A histidine on a helix of the target, a GNAT family N-acetyltransferase from Alphaproteobacteria, lay where two helices of a 68-residue minibinder met its surface. Nearby, the binder's tail reached a largely nonpolar pocket on the target's strands. Every structure and every effect on binding described here came from computation, not from experiment.

Target sequence: MEKIVVEPLELLTERLRLRTPRIEDADAIESIVADPRVALTTASIPHPYPDDGAKGFILHVQNVASRDRRNLAIVLRDRNKLIGMVGYQTEDLEAELAYMVSPVHWRRGYASEACMAIIAHIFSATEAKAVTARAMTDNKASETVLRKAGLRWQSELPVELPVRSGTFLTSFWRLSREEFQSL

Starting binder: SELEEMFVRYVMRRFGATEEEARIAVKYVRKMLGEKYLELLLKLANAKDPEEQAKEFDEFIAKHIKDF

Predicted complex (target, then binder):
């Protein structure tokens, strides 16, 4: 068995740097994921967030990174400030996209800018045939981000979210490689 | 436990982590998997060789842990 090291990834946009997170990011990530406005709109982030959870998350993400699974810090280039995370994981040639942005930075177009950059990366660096995403239907801001990033609404169905102790109507969104290439 | 110590060593060997780093990552994985954690440990312990061990780990993590 050999150690597998995946090269650090950095993507640049007009305003953002998307880069592999590092342990020094832990406090910034914690402040974002601990905010209930962020945690309670996701499928997987526990609330309250566990002690040392951000360090564990960063180390796990670094360990499992691959061509088909990336999680990147969203950094404002002009202030070198971490404002969120964006990532994907691929199963059956479909890359599921997820993101979060600090509420202080909402309504600036940062989320859609980050999503568009990682979608371009997914189609250039992987064999994924489509990018998918999901959002709770009462999270209209997230649905707007997905639409602006080029994904199209596919369906809605109830999804049980154990982290939230309930069932939530969830919209499913998709952008095929062919659709992306025709843009 | 003895299985958890095996998992810590696996993380150290596979990913080049220090013992401290491996224990932090293992704690995170345990929290995220909940009831499924023991199943992962048994799959890793019962793997025939390191290549199968890595395959079992990668498939299990991809199936059961979403990062957000």
């Amino acid at each position: 068995m050999e150690k597998i090291v995946v090269e650090p990834l950095e993507l640049l946009t007009e305003r953002l740097r998307l880069r592999t997170p590092r342990i020094e990011d832990a406090d910034a990530i914690e402040s974002i994921v601990a905010d209930p406005r962020v945690a309670l709109t996701t499928a997987s982030i526990p609330h309250p967030y566990p002690d040392d959870g951000a360090k564990g998350f960063i180390l796990h993400v670094q360990n499992v990174a691959s061509r088909d699974r990336r999680n990147l810090a969203i950094v404002l280039r002009d202030r070198n400030k971490l404002i969120g995370m964006v990532g994907y994981q691929t199963e059956d040639l479909e890359a599921e996209l997820a993101y979060m942005v600090s509420p202080v930075h909402w309504r600036r177009g940062y989320a859609s800018e980050a999503c568009m950059a990682i979608i371009a990366h997914i189609f250039s660096a992987t064999e994924a045939k489509a990018v998918t995403a999901r959002a709770m239907t009462d999270n209209k801001a997230s649905e707007t981000v997905l639409r602006k990033a080029g994904l199209r609404w596919q369906s809605e169905l109830p999804v049980e979210l154990p982290v939230r102790s309930g069932t939530f109507l969830t919209s499913f969104w998709r952008l095929s490689r062919e659709e992306f290439q025709s843009l | 436990s003895e299985l958890e110590e095996m998992f810590v060593r696996y993380v150290m060997r596979r990913f080049g982590a220090t013992e401290e780093e491996a224990r932090i990552a293992v704690k995170y994985v345990r929290k995220m998997l909940g009831e499924k954690y023991l199943e992962l440990l048994l799959k890793l312990a019962n793997a025939k060789d390191p290549e199968e061990q890595a395959k079992e780990f990668d498939e299990f993590i991809a199936k059961h842990i979403k990062d957000f």

The first variant combined Y to Q at position 28 of the binder with D to E at position 67. Y28, on helix 2, had rested against target G56, F57 and the histidine, H60; D67, in the tail, had formed a salt bridge with target R69 and a hydrogen bond with N71. The pair was predicted to weaken binding severely, and no reliable complex emerged. Loss of the aromatic ring was the likely cause, although that change was not tested alone.

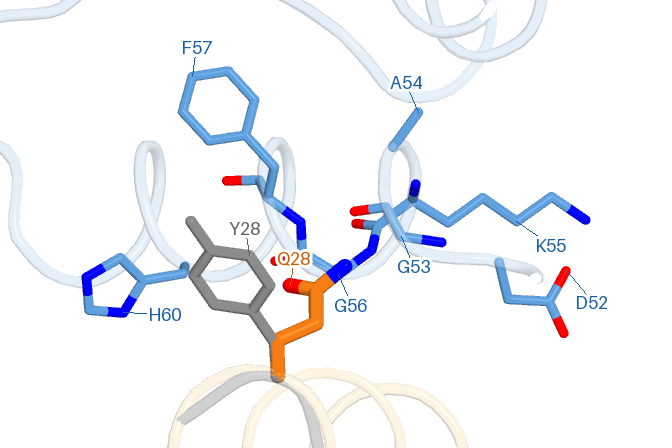
Y to Q at position 28, overlaid on the earlier pose, with the old side chain gray, the new one orange and target residues, including G56, F57 and H60, blue. In every panel, a dashed line is a polar contact in that particular model; the description keeps to bonds found in a majority of the models.

Again from the starting design came K to A at position 31 with P to F at position 50. Binder K31 had leaned on target P50, while the binder's own P50, in helix 4, had grazed target M1. This variant was computed to be favorable and became the current lead. A31 kept the proline contact, and F50 found no consistent partner. Either change may have steadied its helix, but their contributions could not be separated.

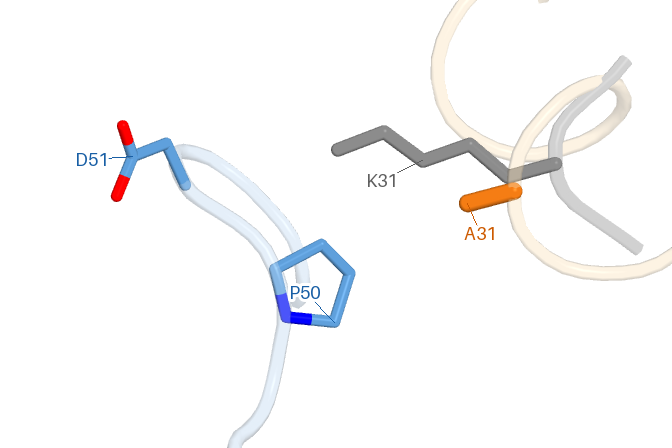
K to A at position 31, beside target P50 and D51.

D to E at position 67 was then tried alone, lengthening the side chain that engaged target R69 and N71. Predicted binding hardly moved, and aspartate stayed. The glutamate kept the salt bridge, met target F57 and hydrogen-bonded to H60 instead of N71. Lost packing, of binder M32 on target P46 and binder F68 on target N71, may have offset the gains.

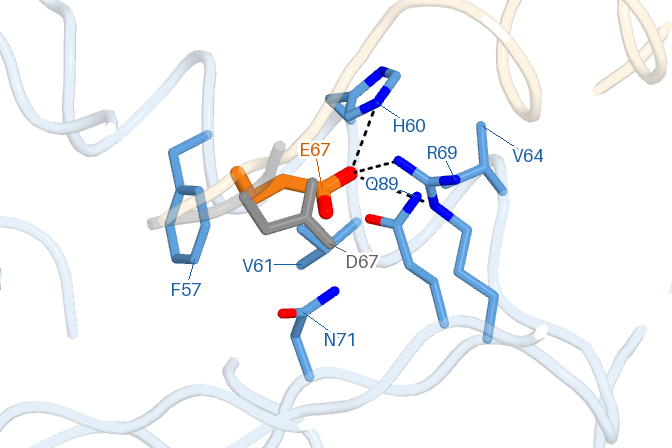
D to E at position 67, among target F57, H60, R69 and N71.

R to Q at position 14 removed a helix 1 charge that had only brushed target E2, K3 and I4. The change was computed to be unfavorable and was dropped. Glutamine skimmed target K3, and binder K66 and F68 lost backbone hydrogen bonds to target S44. The faint local contacts did not explain that distant effect.

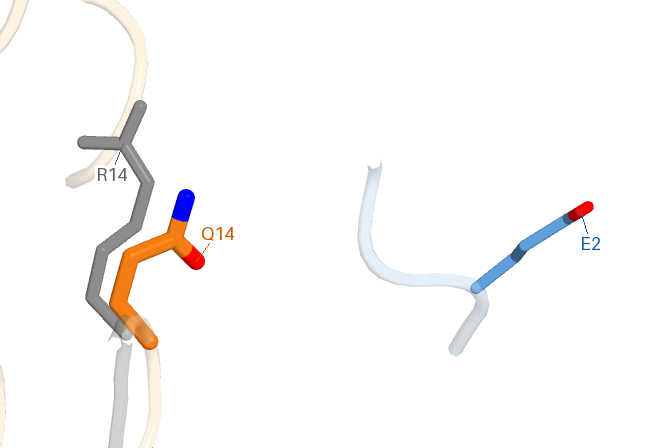
R to Q at position 14, near target E2.

On helix 2, E to M at position 21 replaced a glutamate lying against target L59. A large weakening of binding was predicted. Methionine reached target I23 as well as L59, and new polar contacts appeared elsewhere, but binder F57 and I61 left target V64 and H60, and binder K66 lost its bond to target S44. The discarded change may have shifted how the whole binder sat.

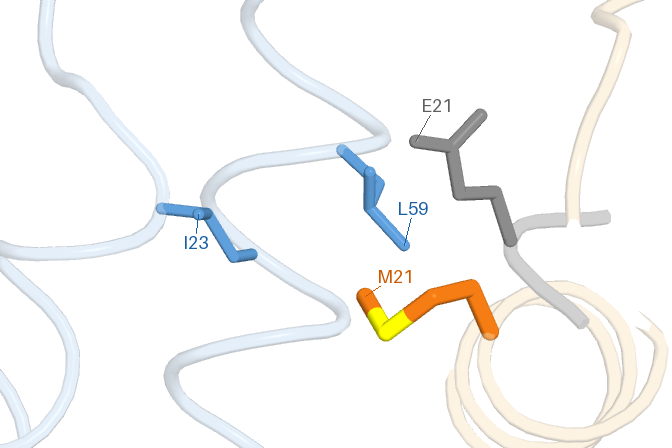
E to M at position 21, with target I23 and L59.

R to Q at position 13 altered an arginine in marginal contact with target E2. It was computed to be neutral and was not kept. Glutamine lay just as loosely against target K3. Binder K66 again lost its bond to target S44, suggesting that this bond alone mattered little.

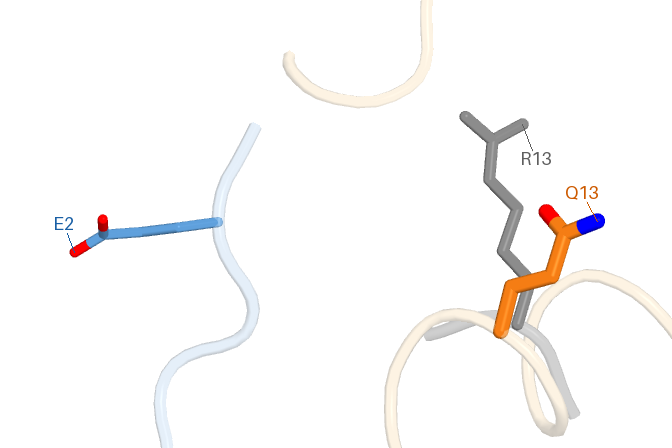
R to Q at position 13, near target E2.

In helix 4, I to Y at position 61 enlarged a residue that sat against target H60. The result was computed to be strongly unfavorable, and isoleucine remained. With no dependable model of the complex, crowding by the larger ring could only be conjectured.

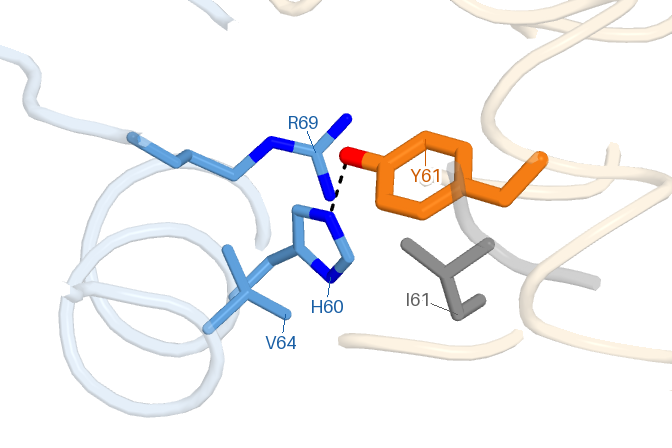
I to Y at position 61, with target H60, V64 and R69.

A to T at position 25 put a branched, hydroxyl-bearing side chain where alanine had scarcely reached target L59 and N63. It was predicted to strengthen binding and joined the current lead. Threonine touched the same residues just as lightly. Binder K27 gained a salt bridge with target D52, while binder F57 and I61 lost their packing, so a small repositioning was plausible, though the contacts gave no clear reason for the gain.

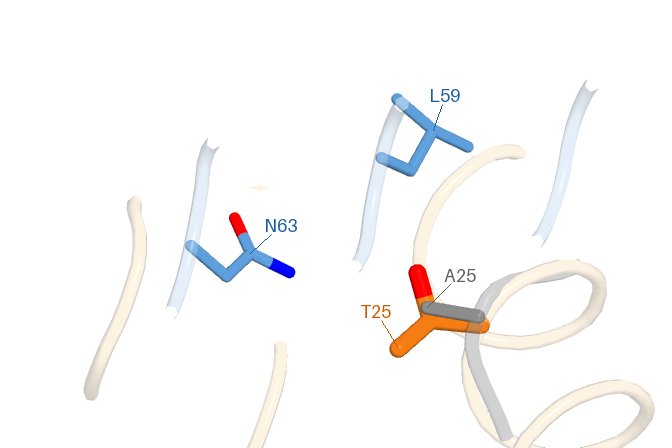
A to T at position 25, facing target L59 and N63.

The next variant carried I to L at position 65, where the tail had offered only a backbone hydrogen bond to target R69. Computed to be favorable, it was carried forward. Leucine kept that bond and settled against target H60, which also regained its contact with binder I61. Moving the branch farther from the backbone probably gave a better fit to the histidine ring.

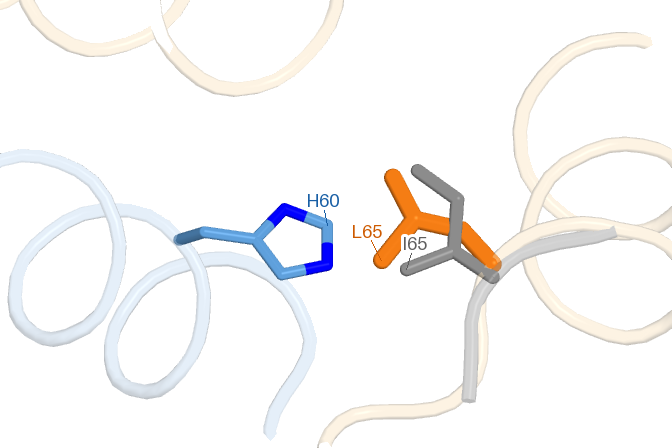
I to L at position 65, beside target H60.

F to Y at position 68 added a hydroxyl to the terminal ring, which was nested among target I45, F57, N71, M85, V86, A98 and Y99. Binding was predicted to weaken, so phenylalanine stayed. Tyrosine made backbone hydrogen bonds with target S44 but packed only against F57, M85 and M100, and binder D67 lost its bond to target N71. The mostly nonpolar pocket apparently accommodated the hydroxyl poorly.

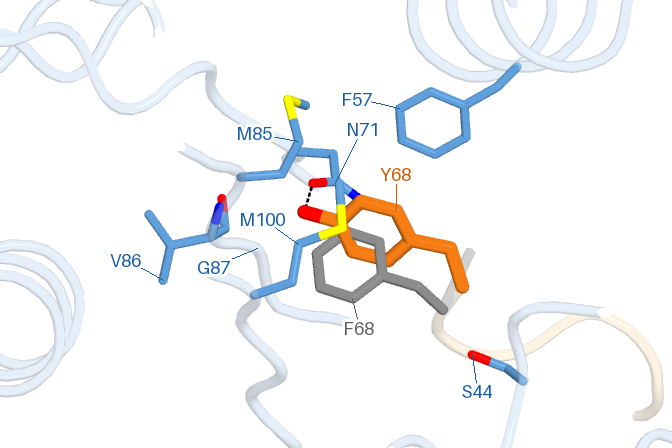
F to Y at position 68, among target S44, F57, M85 and M100.

D to E at position 67 returned, now in a binder carrying T25 and L65, with the aspartate still bonded to target R69 and N71. This time it was predicted to strengthen binding and entered the current lead. Glutamate held the salt bridge, hydrogen-bonded to target H60 and lay against F57, H60 and V61. The intervening changes, perhaps the nearby leucine, seemed to have made its extra reach useful.

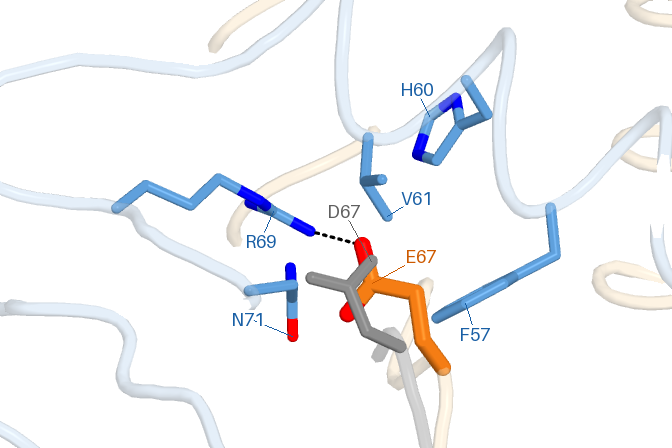
D to E at position 67, with target F57, H60, V61 and R69.

F to N at position 57 was paired with F to Y at position 68. The first phenylalanine had covered target V64, and the second had filled the pocket. Together the changes were computed to be highly unfavorable, and neither was retained. Binder N57 made no lasting contact, while Y68 lay against target E96 and R134, and binder K66 lost its salt bridge to that glutamate. Both nonpolar contacts seemed to have given way, though the share due to position 57 was not isolated.

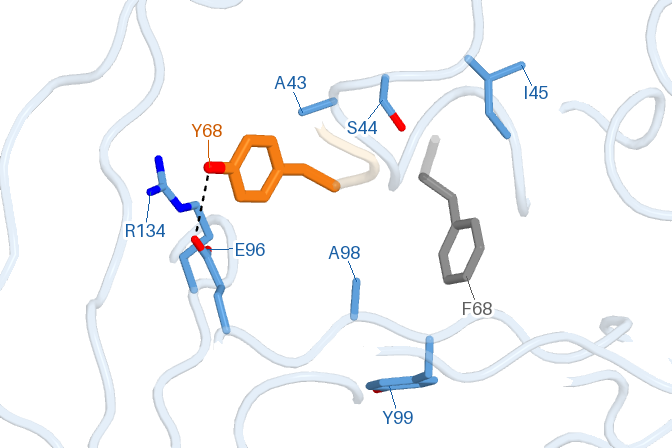
F to Y at position 68, with target S44, E96 and R134.

A to K at position 62 lengthened a residue that made a backbone hydrogen bond to target Q89. Predicted binding was essentially unchanged, and alanine was kept. Lysine preserved the bond and stretched along target Q89 and E91, contacts that perhaps only repaid the cost of ordering a flexible chain.

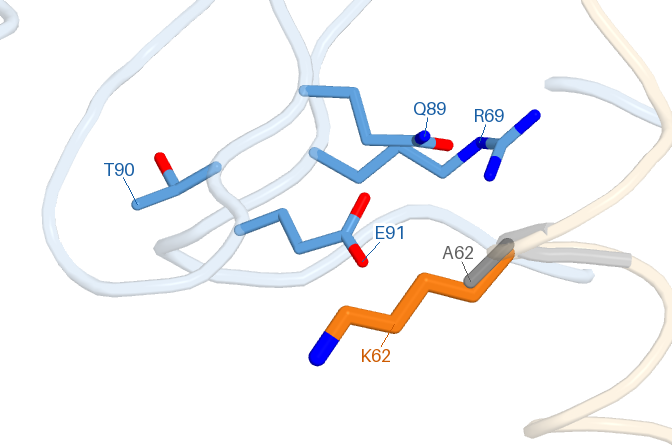
A to K at position 62, alongside target Q89 and E91.

E to K at position 67 reversed the charge of the residue spanning target F57, H60, V61 and R69. The reversal was predicted to weaken binding and was set aside. Lysine made only glancing contacts, and binder K66 lost its pairing with target E96. A positive charge was presumably ill suited to the neighborhood of target R69, with which both acids had formed a salt bridge.

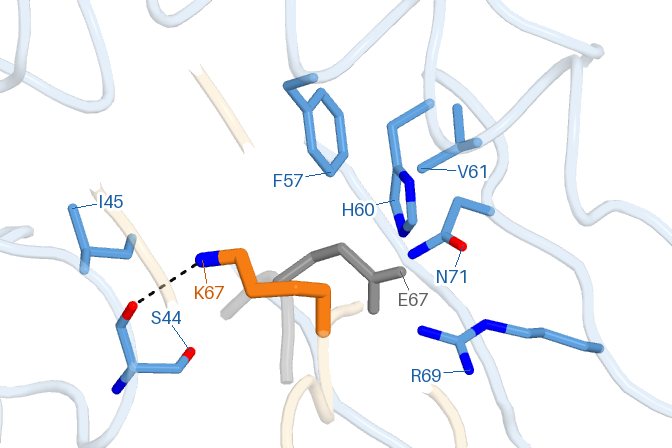
E to K at position 67, among target F57, H60, R69 and N71.

Another variant joined E to Q at position 51, which had touched target M1, with F to V at position 68 in the pocket. It was computed to be unfavorable, leaving the current lead in place. Q51 had no regular partner. Valine made a backbone hydrogen bond to target S44 but packed only against N71, A98 and Y99. An underfilled pocket was a reasonable explanation, although either change could have contributed.

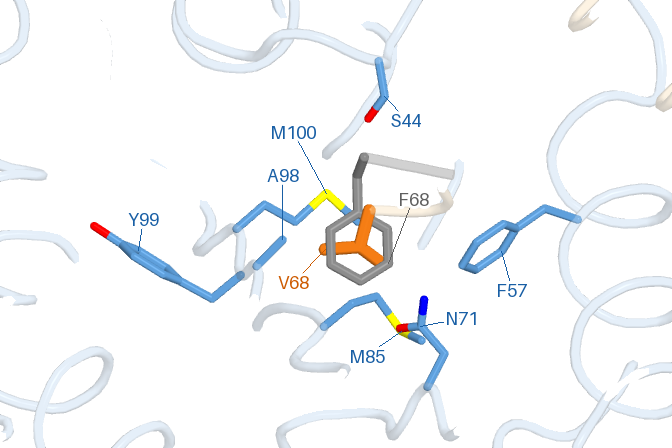
F to V at position 68, with target S44, N71, A98 and Y99.

F to M at position 68 exchanged the ring in that same pocket for a flexible, sulfur-containing chain. The computed effect was negligible, and phenylalanine was retained. Methionine reached target M85, V86, A98, Y99 and M100, suggesting that nonpolar bulk mattered more than aromaticity.

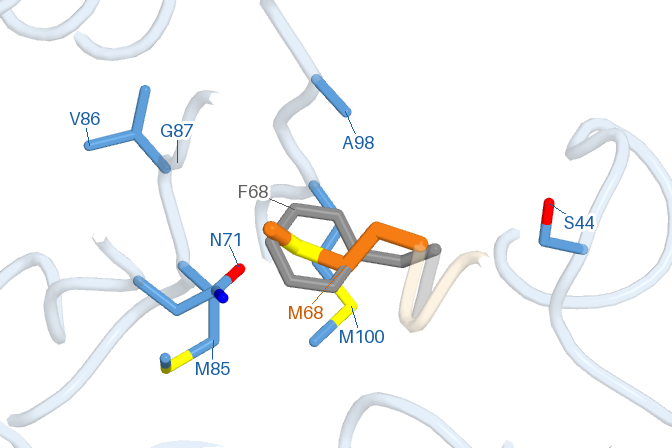
F to M at position 68, among target M85, V86, A98 and M100.

I to V at position 24 trimmed a helix 2 side chain resting on target K55 and L59. Binding was predicted to stay about the same, and the change was not adopted. Valine kept both contacts, so the extra carbon appeared dispensable.

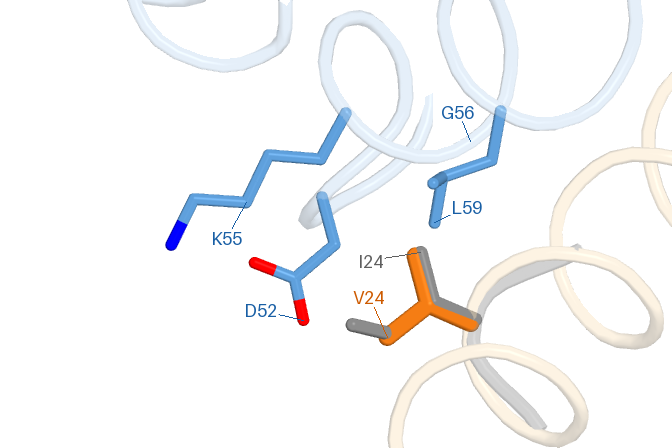
I to V at position 24, against target K55 and L59.

The best design overall carried T25, A31, F50, L65 and E67, which together were predicted to strengthen binding greatly over the start.

Final binder: SELEEMFVRYVMRRFGATEEEARITVKYVRAMLGEKYLELLLKLANAKDFEEQAKEFDEFIAKHLKEF

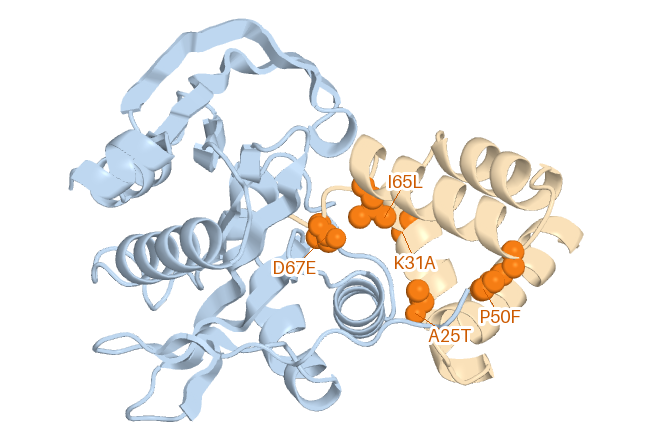
The final complex, with the target pale blue, the binder pale orange and side chains that differ from the start as orange spheres.

For this target, the predictions favored a tail ending in a large nonpolar residue at position 68, either phenylalanine or methionine, preceded by an acid at 67 to pair with target R69. Glutamate was the better acid once T25 and L65 were present. Around target H60, they favored leucine at binder position 65, isoleucine at 61 and, on the evidence of a paired change, tyrosine at 28. Along helix 2, they supported glutamate at 21, threonine at 25 and either isoleucine or valine at 24; A31 and F50 were supported only as a pair. They disfavored tyrosine at 61 or 68, lysine at 67, methionine at 21 and glutamine at 14, and, less certainly because other changes accompanied them, a small residue at 68 or a polar one at 57.